# Antibody Fv designs against a MoaD family protein

The target is a MoaD family protein from Candidatus Bathyarchaeota archaeon.

Target sequence: MSVRVRVLLHANFRETVGKREIIEEINSNSTLRDILDKLAQKYGRDFKQIVDPGTGAISLEFLVSINGRIMRDANVKLNNDDVLILSIPVGGG

Starting Fv, numbered sequentially along each chain: VH: EVQLVQSGAEVKKPGESLRISCKGSGYDFTQFLISWVRQMPGKGLEWMGRIAPFAGAANYSPSFQGHVTLSADKSISTAYLQWSSLKASDTAIYYCARDTYLEYWYLDSWGQGTLVTVSS VL: DIQMTQSPSSLSASVGDRVTITCRASQSIDDDLNWYQQKPGKAPKLLIYAASRLQSGVPSRFSGRLSGTDFTLTISSLQPEDFATYYCQQSYSLRYTFGQGTKVEIK

The predicted pose of the binder on its target:
Amino acid sequence: MSVRVRVLLHANFRETVGKREIIEEINSNSTLRDILDKLAQKYGRDFKQIVDPGTGAISLEFLVSINGRIMRDANVKLNNDDVLILSIPVGGG
Amino acid sequence: EVQLVQSGAEVKKPGESLRISCKGSGYDFTQFLISWVRQMPGKGLEWMGRIAPFAGAANYSPSFQGHVTLSADKSISTAYLQWSSLKASDTAIYYCARDTYLEYWYLDSWGQGTLVTVSS
Amino acid sequence: DIQMTQSPSSLSASVGDRVTITCRASQSIDDDLNWYQQKPGKAPKLLIYAASRLQSGVPSRFSGRLSGTDFTLTISSLQPEDFATYYCQQSYSLRYTFGQGTKVEIK
Repeated sequence: MSVRVRVLLHANFRETVGKREIIEEINSNSTLRDILDKLAQKYGRDFKQIVDPGTGAISLEFLVSINGRIMRDANVKLNNDDVLILSIPVGGG
Repeated sequence: EVQLVQSGAEVKKPGESLRISCKGSGYDFTQFLISWVRQMPGKGLEWMGRIAPFAGAANYSPSFQGHVTLSADKSISTAYLQWSSLKASDTAIYYCARDTYLEYWYLDSWGQGTLVTVSS
Repeated sequence: DIQMTQSPSSLSASVGDRVTITCRASQSIDDDLNWYQQKPGKAPKLLIYAASRLQSGVPSRFSGRLSGTDFTLTISSLQPEDFATYYCQQSYSLRYTFGQGTKVEIK
């Protein structure tokens, strides 16, 4: 009933967590939004800024990708062994 | 095959504006970022900045902040490097390069370069 | 910004020689170090990423290693097509920086 997602962290996310990678276990029916909300609750800071809570849209300053594909919408299902990448490649200008 | 094709050489005078282009093909342009790299005559490589075509947002090396503008038009898979007022010291070859960002970040494909000559 | 210091700035070598180029980072950058080759009049070409991983199509005579903040590029047996300038580049920070380059010339 759970899936494991590898979360690769860059930039400020890596600094906040202190690791290059973490493993998150979530319910098998969870979406990208659910894991992003979970990380925002757990770590705060820039994690809270990734998703607009009303629309589910991913903020343009963040790079959020699943398995090498950049995501614009957080309402997508996660599968076991998905690789989630979080970075701010253009932030802090 | 991934290709980045840049616009042709330019000869300009100080104070003139210029926009050079970098057109990507053979991949989904919105799934990668584009870095720009300057090489002054006889000198090494200098990273100038990066544009995210999916977002239209850019960041810059401090040496280039305020002097150049990066932009993109994702509908035609093209990135741009622009000066509002060229200086003689802008004489250089300018490369665009595709940022690969998965586990590691590196510049895996490079344009052929655009020679910009700025002289009185 | 993170400074990348390459040495030597140039070297002369013969075909068949073992060539080693060093790059030092001004701080820890883990293995976020890339190597590029540039021949005269050509665009740079990626050789190695993540300090030691060969890019597809790069001959196995190229290798990379790291120890702390010291990174090395080695060409085990220099070939005529390897006469070029080599650059290291850190990708640990989002503001990339390159080393100054090392020109490998024919002896």

All structures and binding outcomes described here come from computation, not from measurement.

## The heavy-chain loops and the light-chain rim

The first candidate replaces heavy-chain A with S at position 55, in CDR-H2, where the alanine rests against target L60. This is predicted to impair binding, and the starting design remains the incumbent. No reliable pose emerges, but a hydroxyl may be a poor neighbour for the nonpolar leucine.

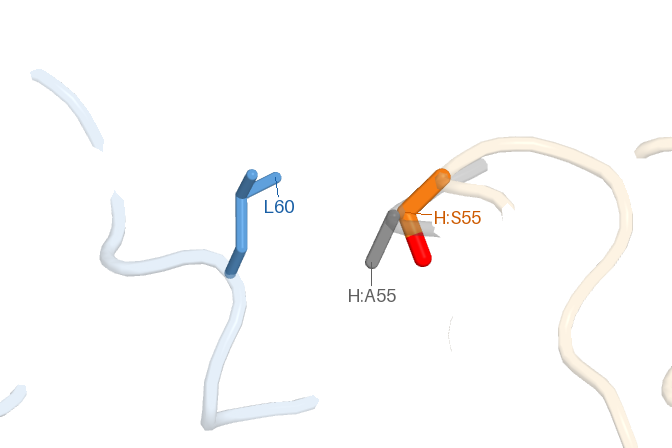
Heavy-chain A to S at position 55 beside target L60, with the old side chain gray, the new one orange and the target blue. These views use one predicted model apiece and draw its polar contacts as dashes; the text counts only contacts that most of the models share.

In CDR-H3, heavy-chain Y101 lies against target L63, S65 and I70 and hydrogen-bonds to the G68 backbone. The replacement Y to D at position 101 is predicted to diminish binding severely and is dropped. The pose is uncertain; a plausible cause is the cost of stripping water from a carboxylate beside this largely nonpolar patch.

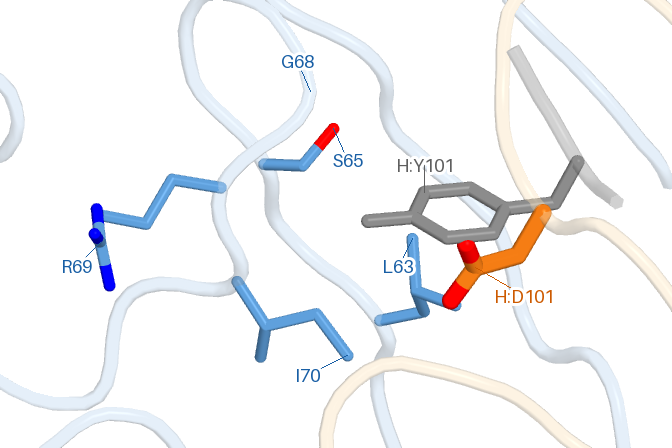
Heavy-chain Y to D at position 101, with target L63, S65, G68, R69 and I70.

The next candidate combines heavy-chain Q to E at position 31, heavy-chain F to L at position 54 and light-chain Y to W at position 92. On the target, the glutamine touches R69 and I70 and hydrogen-bonds to the latter's backbone, the phenylalanine meets I70 and R72, and the tyrosine meets R14. The combination comes out far behind in the prediction. Without a dependable pose, no single replacement can be blamed.

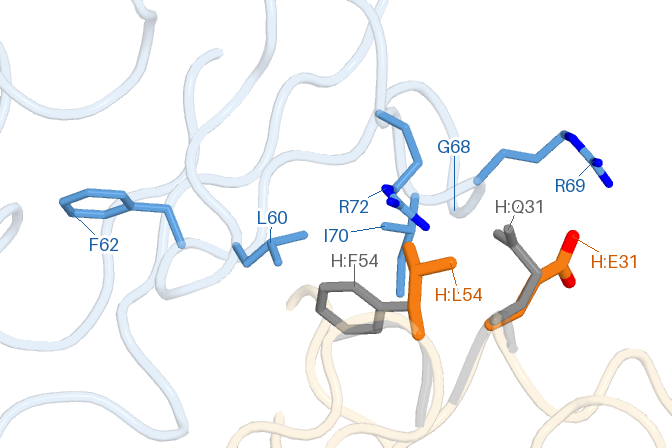
Heavy-chain Q to E at position 31 and F to L at position 54, overlaid on the earlier design's pose near target R69, I70 and R72.

Light-chain D to L at position 31 alters a CDR-L1 residue that only grazes target R20. It is predicted to improve binding, and this candidate becomes the incumbent. The leucine makes no consistent contact with the target, so the contacts leave the gain unexplained.

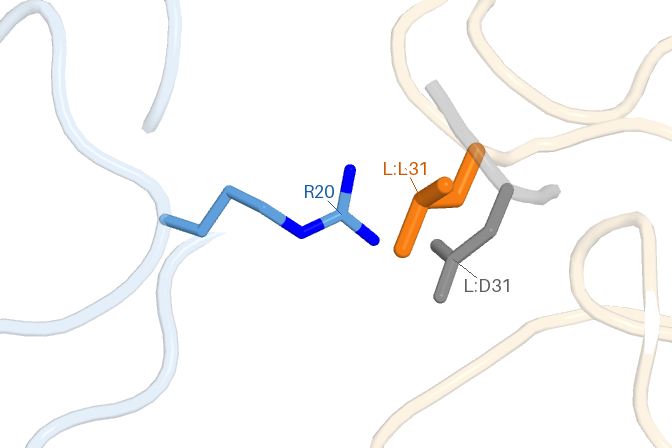
Light-chain D to L at position 31, near target R20.

Three heavy-chain replacements follow together: D to W at position 28, Y to L at position 101 and W to D at position 105. D28 forms a salt bridge with target R69; Y101 touches target L63, I70, I85 and the G68 backbone; W105 covers target H10, L63 and P89. In the prediction this candidate falls far behind, and it is discarded. Its pose is unresolved, though removing a salt bridge while putting charge against nonpolar surface could well be costly.

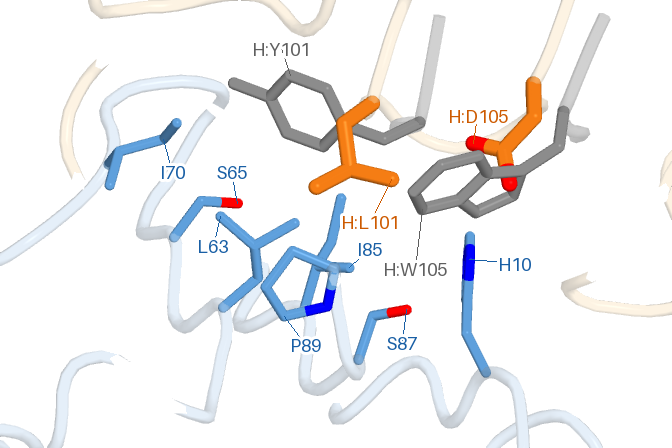
Heavy-chain Y to L at position 101 and W to D at position 105, with target H10, L63, I70, I85 and P89.

Heavy-chain A to S at position 55 is now tried on the incumbent carrying light-chain L31, with the alanine again against target L60. Binding is predicted to be greatly impaired. The serine still touches L60, but heavy-chain R50 loses its packing against target P89, and heavy-chain N59 its hydrogen bond to that backbone. A polar group here may unsettle CDR-H2, so alanine stays.

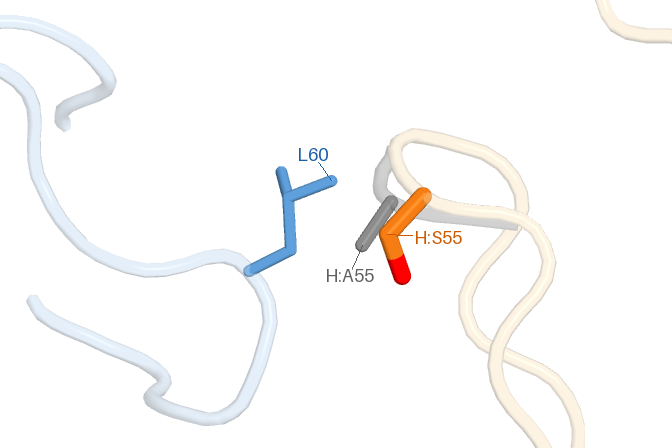
Heavy-chain A to S at position 55, against target L60.

## CDR-H2 and the light-chain contacts with target R14 and R20

Heavy-chain A57 scarcely reaches target L60 and V90. The replacement A to L at position 57 is predicted to boost binding and enters the incumbent. Leucine settles against target L60, E61 and V90, probably filling nonpolar space that a methyl group leaves open. The gain comes despite a lost salt bridge between light-chain D32 and target R14.

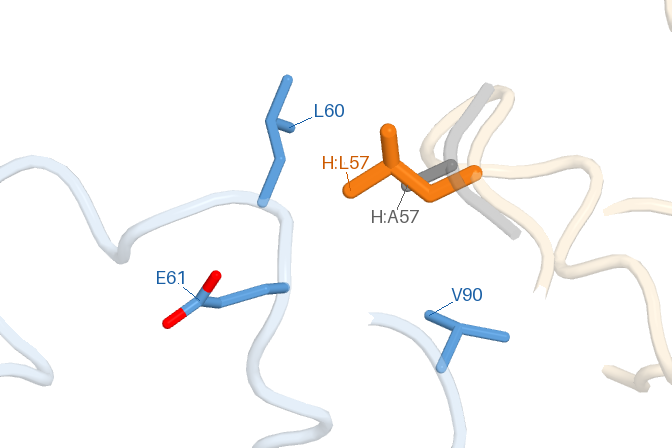
Heavy-chain A to L at position 57, among target L60, E61 and V90.

Light-chain Y92, in CDR-L3, lies along target R14, hydrogen-bonds to it through the backbone and also hydrogen-bonds to target E15. With Y to L at position 92, the candidate comes out behind in the prediction and is set aside. Leucine only brushes R14 and makes neither bond. A flat ring with a polar tip seems better suited to this charged helix.

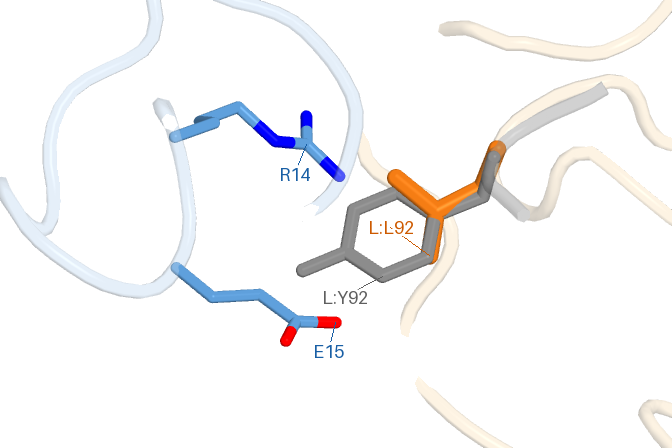
Light-chain Y to L at position 92, beside target R14 and E15.

Another candidate joins heavy-chain N to F at position 59 with light-chain D to M at position 30 and Y to F at position 92. The old residues respectively touch target V90, form a salt bridge with R20, and engage R14 and E15. Together the replacements are predicted to diminish binding sharply, and none is kept. Heavy-chain F59 reaches target V90 and G91, but light-chain M30 meets R20 without a charge, and F92 holds R14 while lacking the hydroxyl for E15. These polar losses may contribute, although their effects cannot be separated.

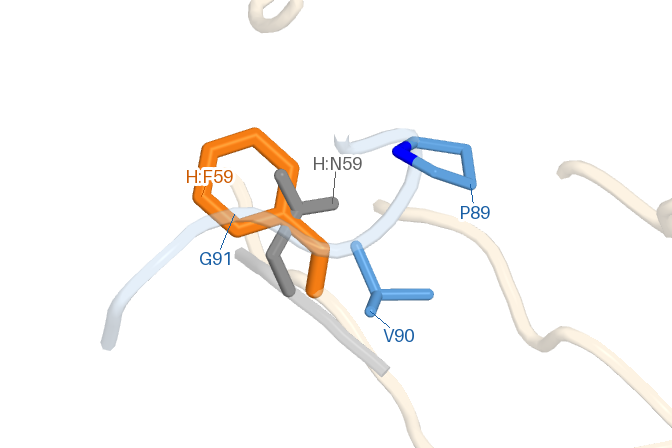
Heavy-chain N to F at position 59, with target P89, V90 and G91.

## The target surface around L63, I70 and V90

Heavy-chain Y to A at position 101 removes the ring that touches target L63 and I70 and the hydrogen bond to the G68 backbone. Predicted binding is essentially unchanged, so the incumbent stands. Alanine hardly meets L63, while heavy-chain L102 gains contact with target G68 and heavy-chain W105 with target S87. Neighbours may compensate, making the tyrosine less necessary than its contacts suggest.

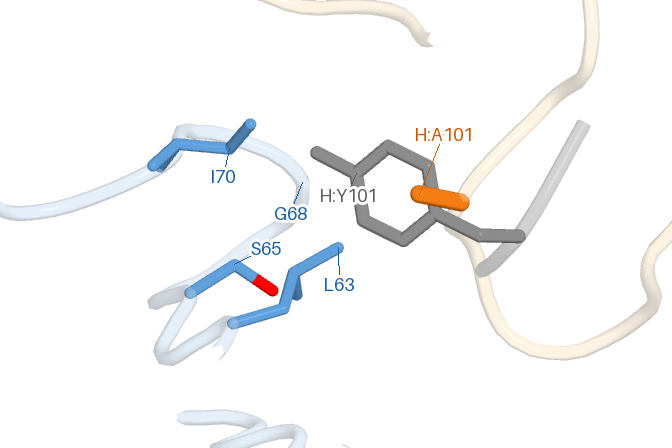
Heavy-chain Y to A at position 101, with target L63, S65, G68 and I70.

Heavy-chain L to F at position 33 and F to W at position 54 are paired with light-chain Y to E at position 92. The original residues contact target P89, I70, and R14 with E15, respectively. This set is predicted to impair binding and is not retained. Heavy-chain F33 adds target L63 and V90, and W54 adds R72, but light-chain E92 is almost out of contact with R14. Losing the tyrosine may outweigh the added packing, though the set does not isolate it.

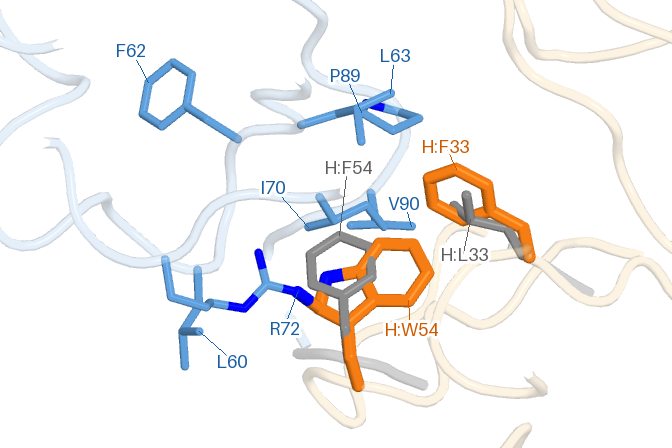
Heavy-chain L to F at position 33 and F to W at position 54, with target L63, I70, R72, P89 and V90.

The next replacements are all heavy-chain: R to K at position 50, L to F at position 57 and Y to L at position 101. R50 touches target P89 and V90 and hydrogen-bonds to the P89 backbone, L57 meets target L60, E61 and V90, and Y101 meets target L63, I70 and G68. The prediction puts this candidate far behind the incumbent. Lysine keeps the charge but only skims P89, F57 has the same partners as before, and L101 loses the G68 bond. Lysine's shorter reach and the bulk of F57 are both possible causes.

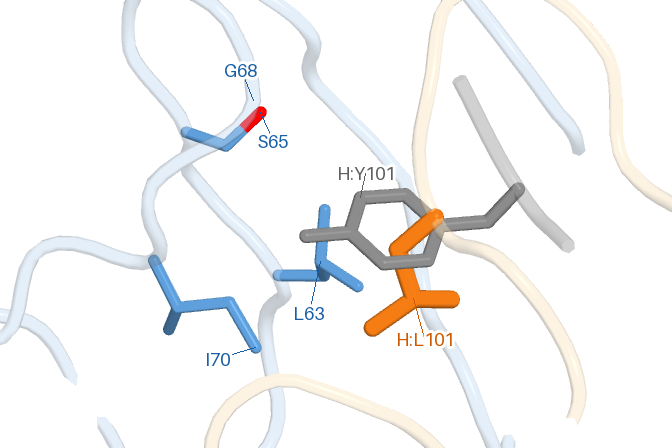
Heavy-chain Y to L at position 101, with target L63, S65, G68 and I70.

Heavy-chain Y to V at position 101 puts a small branched side chain in place of the ring contacting target L63, I70 and G68. The candidate comes out about level in the prediction, and tyrosine is retained. As with alanine, contact with L63 is faint and heavy-chain L102 picks up target G68. The site apparently tolerates small nonpolar residues much better than aspartate.

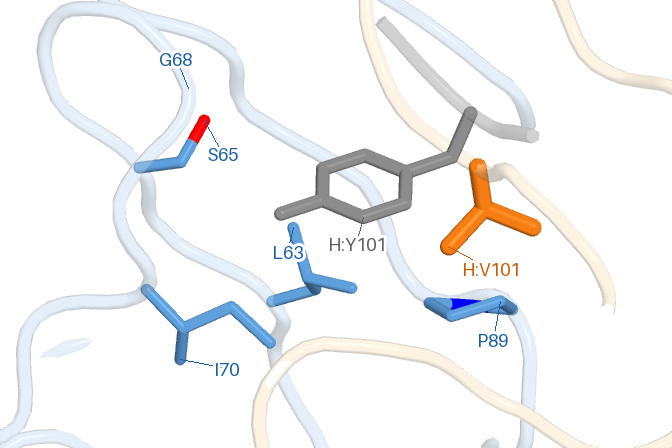
Heavy-chain Y to V at position 101, with target L63, S65, G68, I70 and P89.

Heavy-chain L to Y at position 57 changes the residue nestled among target L60, E61 and V90. It is predicted to diminish binding greatly, and leucine stays. Tyrosine touches the same residues, yet heavy-chain R50 and A52 both lose target V90. The ring may be too bulky and displace its neighbours, which would also fit the candidate containing F57.

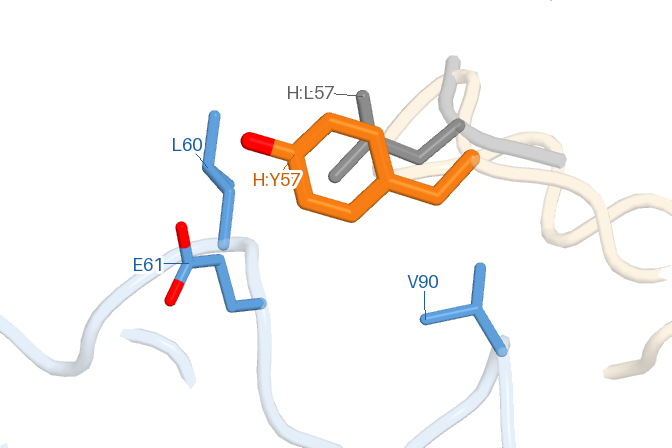
Heavy-chain L to Y at position 57, among target L60, E61 and V90.

## CDR-H3 and the surrounding loops

Heavy-chain E103 rests on L8, in a target strand. The replacement E to I at position 103 comes out behind in the prediction and is dropped. Isoleucine keeps the L8 contact, while heavy-chain L102 loses target I85 and light-chain Y92 its bond to target E15. With target R6 nearby, an acidic side chain may fit better than a purely nonpolar one.

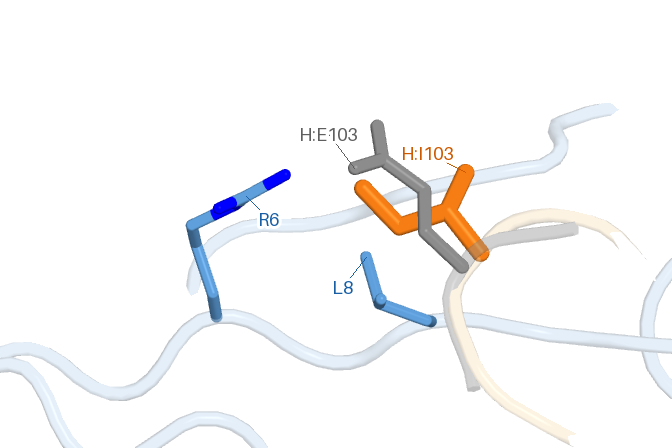
Heavy-chain E to I at position 103, beside target R6 and L8.

Heavy-chain N to L at position 59 and L to F at position 102 are combined with light-chain L to Y at position 31. On the target, the asparagine touches V90, the heavy-chain leucine touches I85 and makes a backbone hydrogen bond to H10, and the light-chain leucine just grazes R20. The combination is predicted to improve binding and becomes the incumbent. Heavy-chain L59 offers target V90 a nonpolar partner, F102 shifts to target N67 and G68, and light-chain Y31 lies against target R20 and hydrogen-bonds to it. Any of these could offset the lost hydrogen bonds from CDR-H3 to target H10.

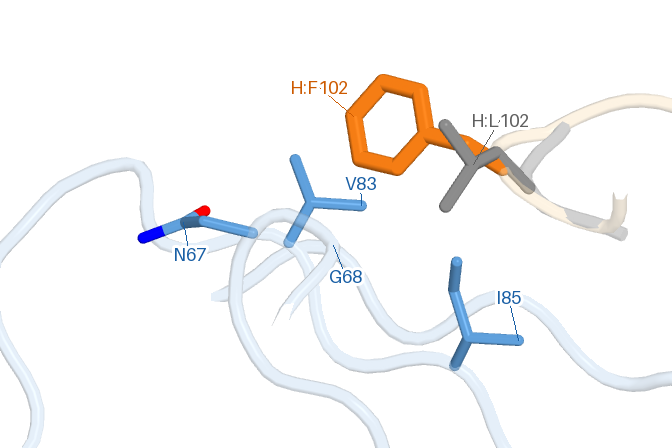
Heavy-chain L to F at position 102, with target N67, G68, V83 and I85.

## The whole interface

This last incumbent is the best design overall and comes out far ahead of the start in the prediction, with a confidently modelled interface. It carries heavy-chain L57, L59 and F102 and light-chain Y31.

Final Fv sequence: VH: EVQLVQSGAEVKKPGESLRISCKGSGYDFTQFLISWVRQMPGKGLEWMGRIAPFAGLALYSPSFQGHVTLSADKSISTAYLQWSSLKASDTAIYYCARDTYFEYWYLDSWGQGTLVTVSS VL: DIQMTQSPSSLSASVGDRVTITCRASQSIDYDLNWYQQKPGKAPKLLIYAASRLQSGVPSRFSGRLSGTDFTLTISSLQPEDFATYYCQQSYSLRYTFGQGTKVEIK

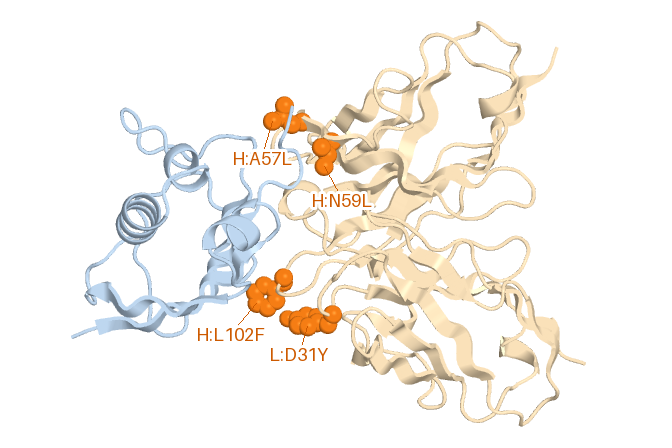
The final complex, with the target pale blue, the binder pale orange and side chains that differ from the start as orange spheres.

The predictions favor compact nonpolar side chains around target L60 and V90: alanine at heavy-chain position 55 and leucine at 57, with L59 supported only in combination. Target P89 is held by heavy-chain L33 and W105, light-chain L94 and a hydrogen bond from heavy-chain R50 to its backbone. Heavy-chain Q31, F54 and Y101 cover target I70, although position 101 also accepts alanine or valine, and heavy-chain F102 lies over target N67 and G68.

At the target's arginines, the predictions favor acids and tyrosines. Heavy-chain E103 forms a salt bridge with R6 in the final model, light-chain D30, Y31 and D32 surround R20, and light-chain Y92 spans R14 and E15. They disfavor serine at heavy-chain position 55, an aromatic ring at 57, aspartate at 101, isoleucine at 103 and leucine in place of light-chain Y92.